How does a binder grip a site that offers mostly exposed backbone and small nonpolar patches? This is the problem posed by a DUF4240 domain-containing protein from Archangiaceae, where two helices end in loops. All structures and binding effects here are computed predictions, not experimental findings.

Target: MNIDQFWILIEASRRVVDPERADGNARRQAEELWKQLSRLPPEEIVEFSAHFQDRMDAAFQWDLWGVAYIVAGGCSDDGFADFRSWLISMGRRVFEDAVANAESLIRVVDAPGVEDVFFEEFRYVPARAYEAMTGCELPPALTAGPAAPTGEKWREEELAHRFPSVWARNEK

Starting nanobody: EVQLVESGGGLVQAGGSLRLFCAASGFLFRDNFVAWLRQAPGKRREWVALIKVDGDIHYADSVKDRFTISRDNAKNTVSLQMNSLKPEDTAIYFCARNSPDIRNLWGQGTQVTVSS

In silico complex, binder last:
């Protein structure tokens, strides 16, 4: 499985998202991804999971954490993992735009059908599908993830200046 | 009562063959993911062969072309034909029912020992 096939499956999972519903979209999308992964050979699920982790690592950035912190009114390490999982669930274009410029998320966090910017369940779907199919634990990643976020670390008092559009949205 | 019972293990020389059997009670194999797992001393349990609900079959690379999983829905049994056995295949073999909605179930296992 290559990165294009990874994103095809993520995008396909989004077809069950209903922009007119206030809730339940996250559960529906996680269920749809699970159904799609269950059709794959076990080794393709392992490769999907490796791509998922690689995209989680690519989003491990101080700028993205800063946007998450503003939107949520604080964001722990665990919260930022759930935020990055949500970001992947939004599809390739949203993900790549945000990695290149975290302020692109101003148009996304309030989009119709987005009920939350934290999606913990989504990042565990590959392990659930693999274990349900094989009876074995999903193999761990071969390498440790990055030790620290990329980019310039922020302090809370700097966030309004660094992310003015996102900050202005949250002052309402 | 839900049960799985493995049988057919034993001692065999390298290059030899064995056939393992699994009988289920309390559920139907045709409605479940079914797998053969194995665990050697001091090692993690690993899957070796599986059948999906739709009938698709997969093998681990280490046993591909040597092992054949089959399901007999009329008898509600699953079997594993093991050919060209190697000392590395020595393990306790478990038949497993796997499901997305309920806890995985396996039996007591059957010992396979392959001597040099």
């Amino acid at each position: 499985m290559n990165i294009d096939q990874f994103w095809i499956l993520i995008e396909a999972s989004r077809r069950v998202v209903d922009p007119e519903r206030a809730d339940g979209n996250a559960r529906r999308q996680a269920e749809e991804l699970w159904k799609q992964l269950s059709r794959l050979p076990p080794e393709e699920i392992v490769e999907f999971s490796a791509h998922f982790q690689d995209r989680m690592d690519a989003a491990f950035q101080w700028d993205l954490w800063g946007v998450a912190y503003i939107v949520a009114g604080g964001c722990s390490d665990d919260g930022f993992a759930d935020f990055r999982s949500w970001l992947i669930s939004m599809g390739r274009r949203v993900f790549e735009d945000a990695v290149a410029n975290a302020e692109s998320l101003i148009r996304v966090v309030d989009a119709p059908g987005v009920e939350d910017v934290f999606f913990e369940e989504f990042r565990y779907v590959p392990a659930r599908a693999y274990e349900a199919m094989t009876g074995c634990e999903l193999p761990p990643a071969l390498t440790a993830g990055p030790a620290a976020p990329t980019g310039e670390k922020w302090r809370e008092e700097e966030l309004a200046h660094r992310f003015p559009s996102v900050w202005a949205r949250n002052e309402k | 009562e839900v049960q799985l019972v493995e049988s057919g293990g034993g001692l065999v020389q390298a290059g030899g063959s064995l056939r393992l059997f699994c009988a289920a009670s309390g559920f139907l194999f045709r409605d479940n993911f079914v797998a053969w797992l194995r665990q050697a001393p001091g090692k993690r349990r690993e899957w070796v062969a599986l059948i999906k609900v739709d009938g698709d079959i997969h093998y681990a690379d280490s046993v591909k072309d040597r092992f054949t999983i089959s399901r007999d829905n009329a008898k509600n049994t699953v079997s594993l034909q093991m050919n060209s056995l190697k000392p590395e295949d020595t393990a306790i073999y478990f038949c497993a029912r796997n499901s997305p909605d309920i806890r995985n179930l396996w039996g007591q296992g059957t010992q396979v020992t392959v001597s040099s």

Numbering is sequential along each chain, not by an antibody scheme. Initially, the binder's framework supplies Trp47, which lies against target Pro42, Thr134 and Cys136 and hydrogen-bonds to Tyr130, and Arg44, which forms a salt bridge with target Glu137. The binder's CDR loops add further contacts. Each trial alters the running best, beginning with this design.

## Trial 1: Position 52

In CDR2, Lys52 hydrogen-bonds to the target backbone at Ser38, Arg39 and Leu40 and rests against Met133. Would Lys52Glu likely compromise the binder's hold?

Prediction: Yes, severely, so Lys52 stays. No reliable binding arrangement emerges. Lysine probably donates hydrogen bonds to carbonyl oxygens at the helix end, which glutamate would repel.

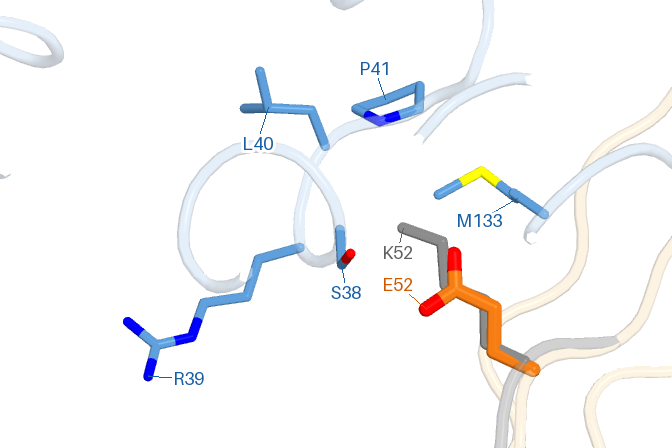
Lys52Glu on the earlier pose, with the old side chain gray, the new orange, and target Ser38, Arg39, Leu40 and Met133 blue. Each close-up shows one of several predicted models, with close polar atoms joined by dashes; a bond that most other predictions lack is treated as absent in the text.

## Trial 2: Position 99

Ser99 in CDR3 grazes target Ala132. What would you expect from Ser99Gly?

Prediction: Expect stronger binding, and a new running best. Gly99 makes a backbone-to-backbone hydrogen bond with target Ala132, while binder Phe33 gains contact with target Met133. Removing the side chain probably lets the backbones approach.

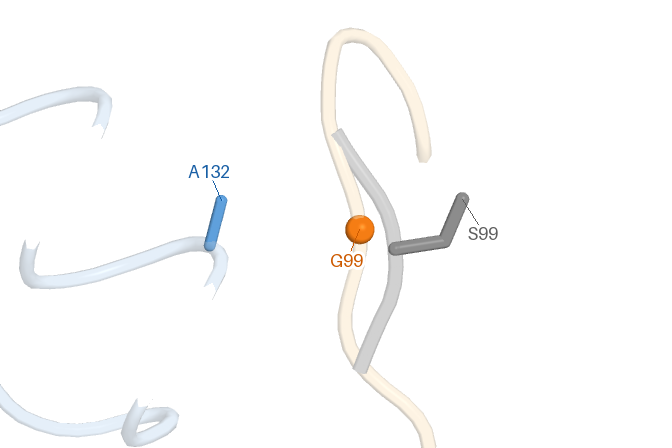
Ser99Gly beside target Ala132.

## Trial 3: Positions 50 and 104

Leu50 in CDR2 contacts target Met133 and Thr134; Asn104 in CDR3 now only brushes target Glu131 and Gly135. Does Leu50Ile + Asn104Pro leave binding intact?

Prediction: Yes, essentially untouched, and neither substitution is kept. Ile50 preserves both contacts, plausibly because it matches leucine in size and hydrophobicity. Pro104 makes no lasting contact, and binder Lys52 loses two hydrogen bonds without evident net cost.

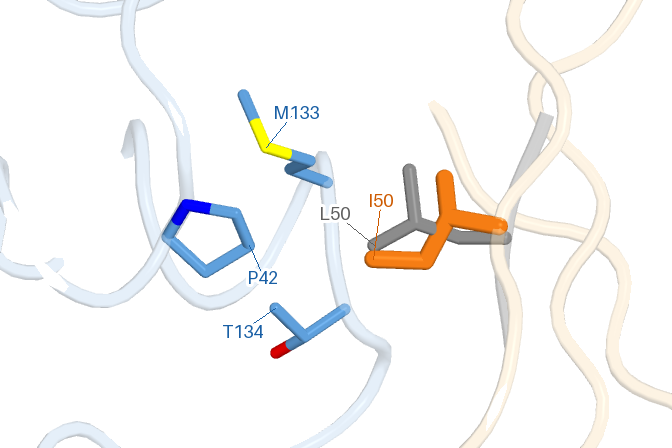
Leu50Ile beside target Pro42, Met133 and Thr134.

## Trial 4: Positions 58 and 98

His58 in CDR2 rests on target Pro41 and Pro42; Asn98 in CDR3 skims target Glu131 through Gly135. Would His58Met + Asn98Trp likely compromise the hold?

Prediction: Yes, greatly; the pair is dropped. The binder cannot be placed with confidence. Tryptophan may crowd the target backbone, or methionine may fit the prolines less well than a flat ring.

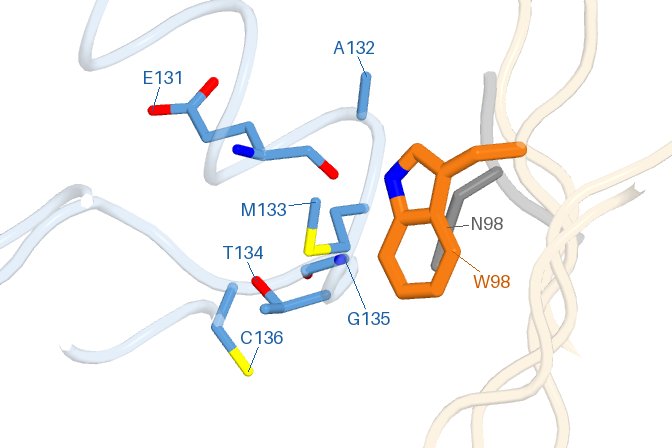
Asn98Trp on the earlier pose, with target Glu131 through Cys136.

## Trial 5: Positions 33, 98 and 100

Phe33 in CDR1 contacts target Met133, Asn98 skims target Glu131 through Gly135, and Pro100 in CDR3 meets target Trp34. What would you expect from Phe33Leu + Asn98Leu + Pro100Gly?

Prediction: Probably stronger binding; all three carry forward. Leu33 still contacts target Met133, Leu98 settles against target Thr134 and Gly135, and Gly100 only grazes target Ala132. The new nonpolar packing may outweigh the lost Trp34 contact, though no substitution can be credited alone.

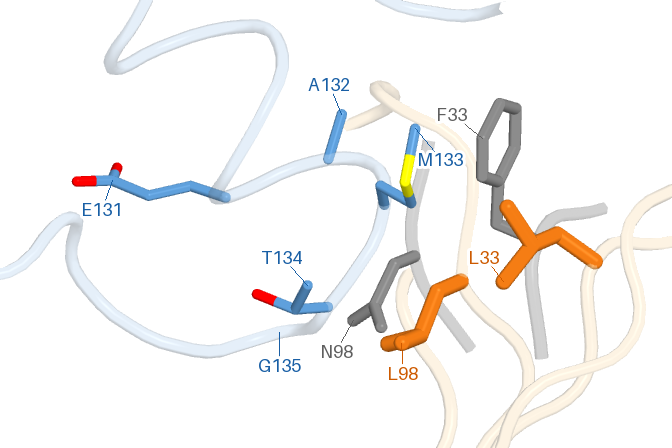
Asn98Leu + Phe33Leu beside target Glu131 through Gly135.

## Trial 6: Positions 50, 99 and 100

Leu50 contacts target Met133, while Gly99 hydrogen-bonds to target Ala132 and Gly100 brushes it. Does Leu50Phe + Gly99Phe + Gly100Arg leave binding intact?

Prediction: No, it badly impairs binding, and the running best stands. No credible complex emerges, perhaps because the larger side chains prevent close approach.

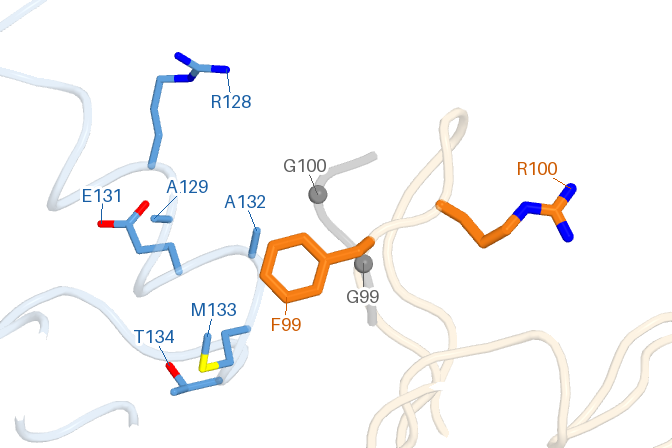
Gly99Phe + Gly100Arg on the earlier pose, near target Glu131, Ala132 and Met133.

## Trial 7: Positions 33, 50 and 52

Leu33, Leu50 and Lys52 surround target Met133, with Lys52 also bonding to the target backbone at Ser38 and Leu40. Would Leu33Arg + Leu50Ser + Lys52Glu likely compromise the hold?

Prediction: Yes, severely; none is retained. The binder's placement is uncertain. Lys52Glu could suffice, as in trial 1, and polar replacements for the leucines may compound the loss.

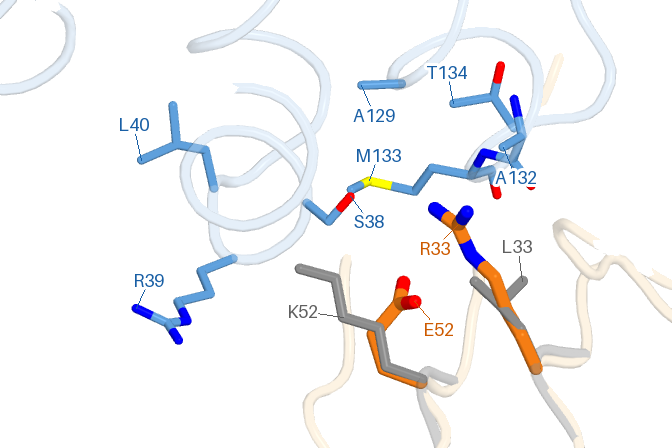
Lys52Glu + Leu33Arg on the earlier pose, near target Ser38, Leu40 and Met133.

## Trial 8: Positions 59 and 98

Tyr59 in CDR2 lightly touches target Glu43; Leu98 lies against target Thr134 and Gly135. What would you expect from Tyr59Asn + Leu98Trp?

Prediction: Expect much weaker binding, so both are discarded. No dependable pose is found. The tryptophan shared with trial 4 suggests excess bulk, although neither trial isolates it.

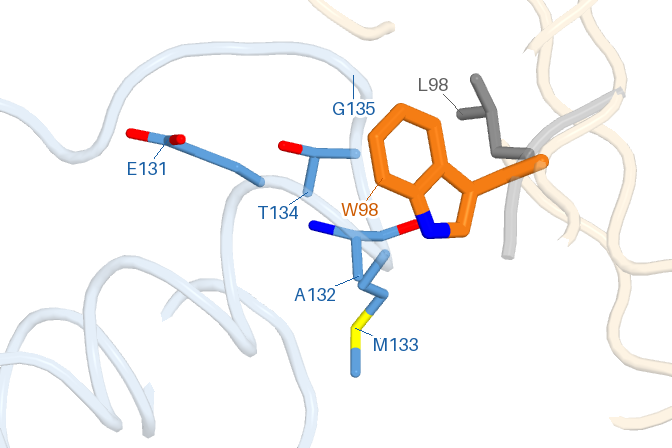
Leu98Trp on the earlier pose, with target Glu131 through Gly135.

## Trial 9: Position 103

Arg103 in CDR3 has no consistent contact with the target. Does Arg103Pro leave binding intact?

Prediction: No, binding falls sharply, and Arg103 stays. The complex becomes uncertain, which direct contacts do not explain. Proline may distort the loop by restricting its backbone here.

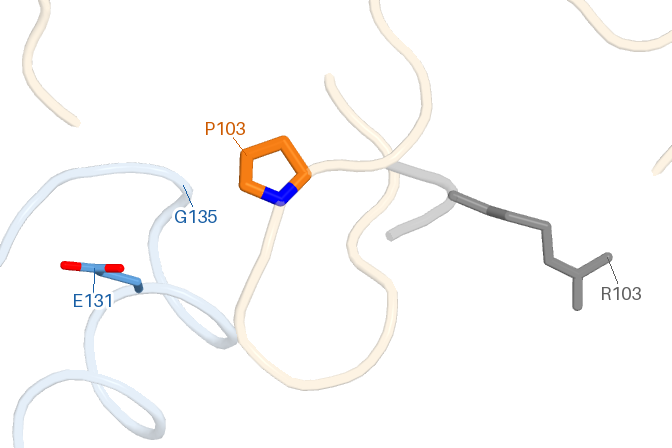
Arg103Pro on the earlier pose, with target Glu131 and Gly135.

## Trial 10: Position 98

Leu98 sits against target Thr134 and Gly135. Would Leu98Tyr likely compromise the hold?

Prediction: Yes, greatly, so leucine remains. No trustworthy pose results. This lone substitution suggests that a large, rigid ring fits poorly against the target's helix end.

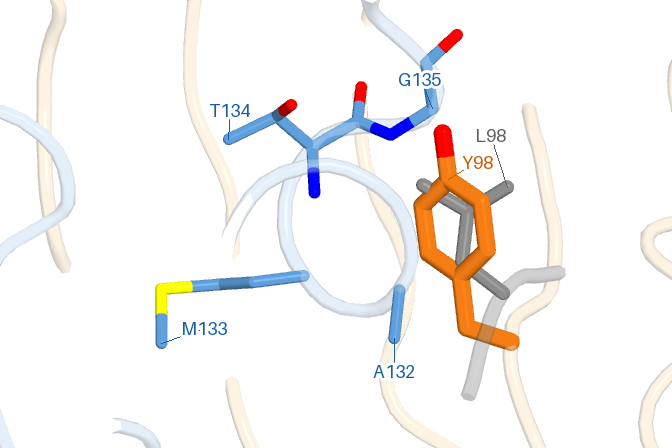
Leu98Tyr on the earlier pose, with target Ala132 through Gly135.

## Trial 11: Positions 98 and 100

Leu98 covers target Thr134 and Gly135; Gly100 grazes target Ala132. What would you expect from Leu98Gly + Gly100Lys?

Prediction: Likely far weaker binding; the running best is unchanged. No convincing complex forms. Glycine would forfeit leucine's packing, and lysine may crowd the target helix.

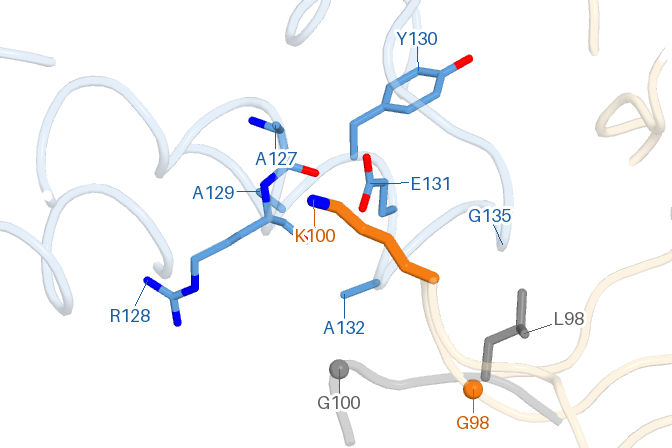
Leu98Gly + Gly100Lys on the earlier pose, with target Ala127 through Ala132 and Gly135.

## Trial 12: Positions 50, 59 and 100

Leu50 contacts target Met133, while Tyr59 and Gly100 brush target Glu43 and Ala132, respectively. Does Leu50Lys + Tyr59Phe + Gly100Phe leave binding intact?

Prediction: No, binding suffers heavily, and the set is dropped. The binding geometry is unresolved. A charge buried beside the target methionine, or bulk at binder position 100, could be responsible.

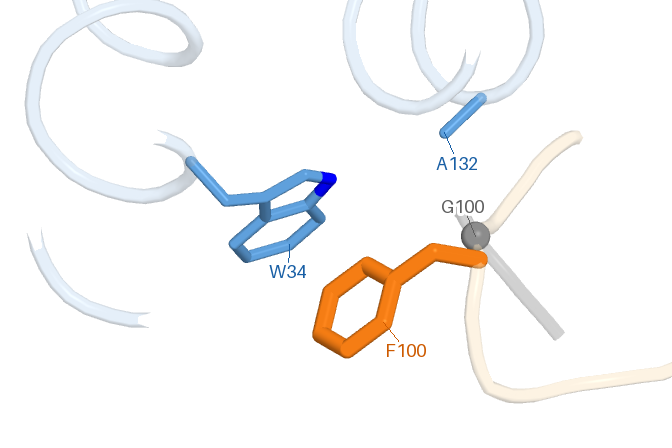
Gly100Phe on the earlier pose, with target Trp34 and Ala132.

## Trial 13: Positions 102 and 104

Neither Ile102 nor Asn104 in CDR3 now touches the target consistently. Would Ile102Val + Asn104Pro likely compromise the hold?

Prediction: Unlikely; the hold probably tightens, making this the running best. Neither new residue makes lasting contact, but binder Asp61 no longer sits close to target Glu43. Reduced repulsion or a better loop shape may help; the substitutions' shares are unknown.

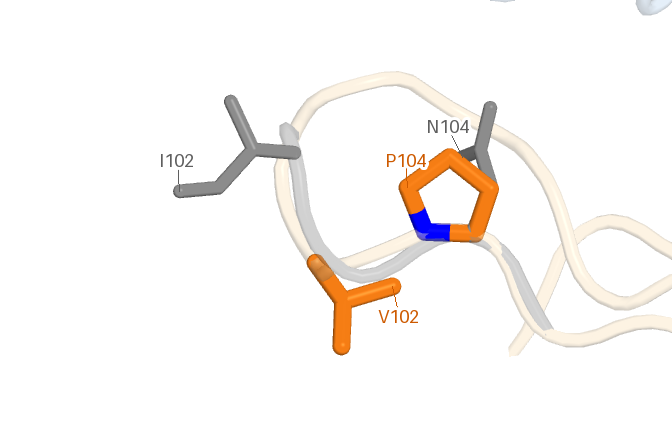
Ile102Val + Asn104Pro, with the old binder laid onto the new pose and no target residue near enough to draw.

## Trial 14: Positions 50 and 99

Leu50 rests on target Met133, and Gly99 hydrogen-bonds to target Ala132. What would you expect from Leu50Val + Gly99Ser?

Prediction: Expect much weaker binding; neither is adopted. Both new residues merely graze their partners. Binder Lys52 loses its bond to target Leu40, and binder Asp61 again nears target Glu43. Valine may be too short, while serine may hold the backbones apart.

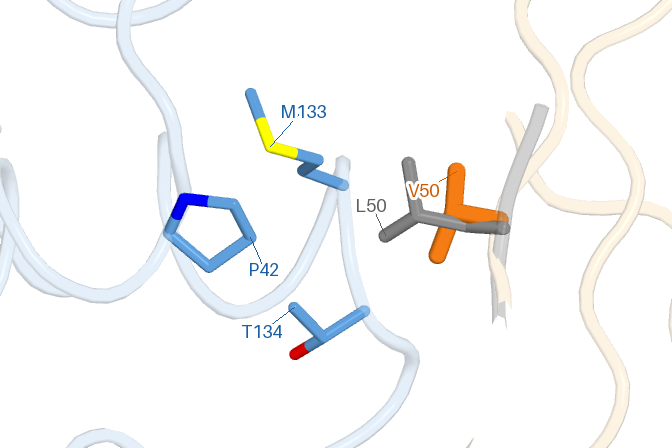
Leu50Val beside target Pro42, Met133 and Thr134.

## Trial 15: Positions 33 and 50

Leu33 and Leu50 both contact target Met133. Does Leu33Met + Leu50Tyr leave binding intact?

Prediction: No, it greatly impairs binding, so both leucines stay. New contacts cannot be assigned reliably. Tyrosine may overfill the space around target Met133, though its effect is not isolated.

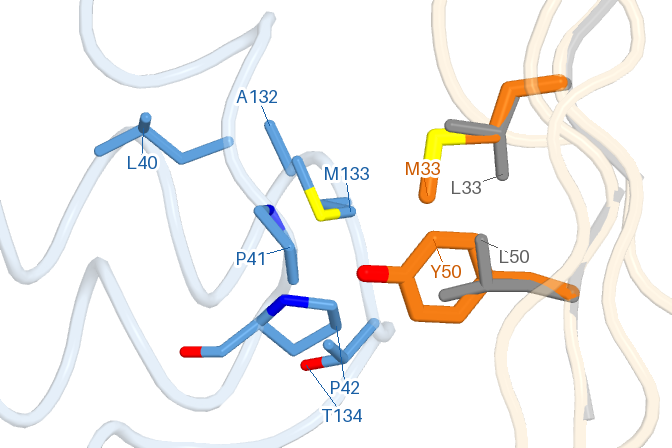
Leu50Tyr + Leu33Met on the earlier pose, near target Pro42, Met133 and Thr134.

## Trial 16: Positions 33 and 99

Leu33 touches target Met133, and Gly99 bonds to the backbone of target Ala132. Would Leu33Tyr + Gly99Ala likely compromise the hold?

Prediction: Yes, severely; the pair is rejected. Ala99 lacks the backbone bond. Tyr33 contacts target Met133, but binder Leu50 and Lys52 no longer do. Lys52 also releases target Leu40, binder Trp47 meets target Glu43, and binder Asp61 nears that same acid. Added bulk probably shifts the whole interface.

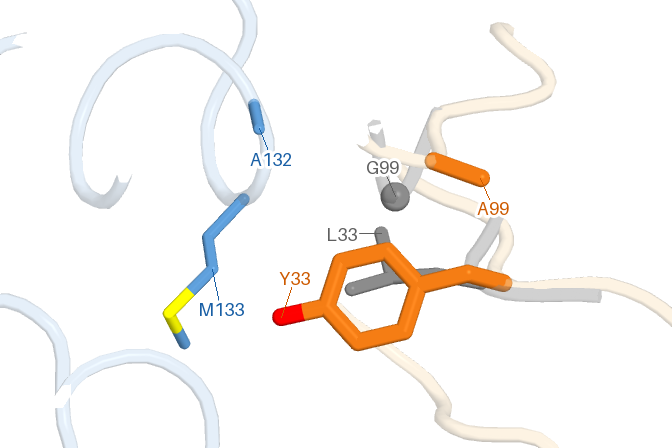
Leu33Tyr + Gly99Ala beside target Ala132 and Met133.

## What the target wants

The overall best comes from trial 13. It carries Phe33Leu + Asn98Leu + Ser99Gly + Pro100Gly + Ile102Val + Asn104Pro and is predicted to bind far better than the start, with a confidently modelled interface.

Final nanobody: EVQLVESGGGLVQAGGSLRLFCAASGFLFRDNLVAWLRQAPGKRREWVALIKVDGDIHYADSVKDRFTISRDNAKNTVSLQMNSLKPEDTAIYFCARLGGDVRPLWGQGTQVTVSS

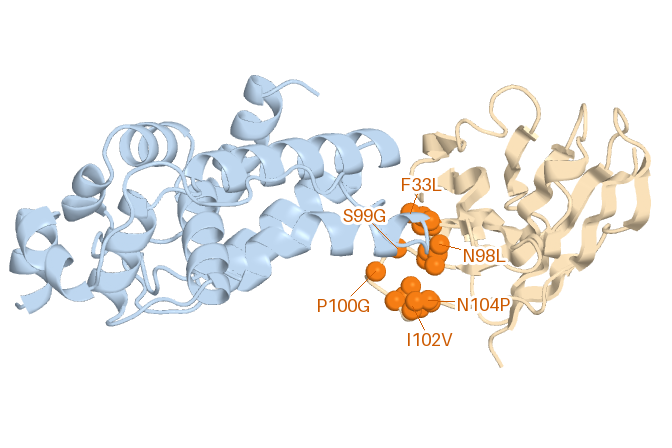
The final complex, with the target pale blue, the binder pale orange and the changed side chains as orange spheres.

The predictions favor a binder that satisfies exposed backbone: lysine at 52 for target Ser38 and Leu40, and glycine at 99 for target Ala132. They favor medium aliphatic side chains, with leucines at 33 and 50 around target Met133 and at 98 against target Thr134 and Gly135. Binder Leu37, Arg44, Trp47 and His58 complete the interface, though none is varied alone. Gly100, Val102 and Pro104 accompany predicted gains, possibly through loop shape.

The predictions argue most directly against glutamate at 52, tyrosine at 98 and proline at 103. Combined substitutions also suggest avoiding tryptophan at 98, bulk at 99 or 100, and short, charged or aromatic side chains at 50.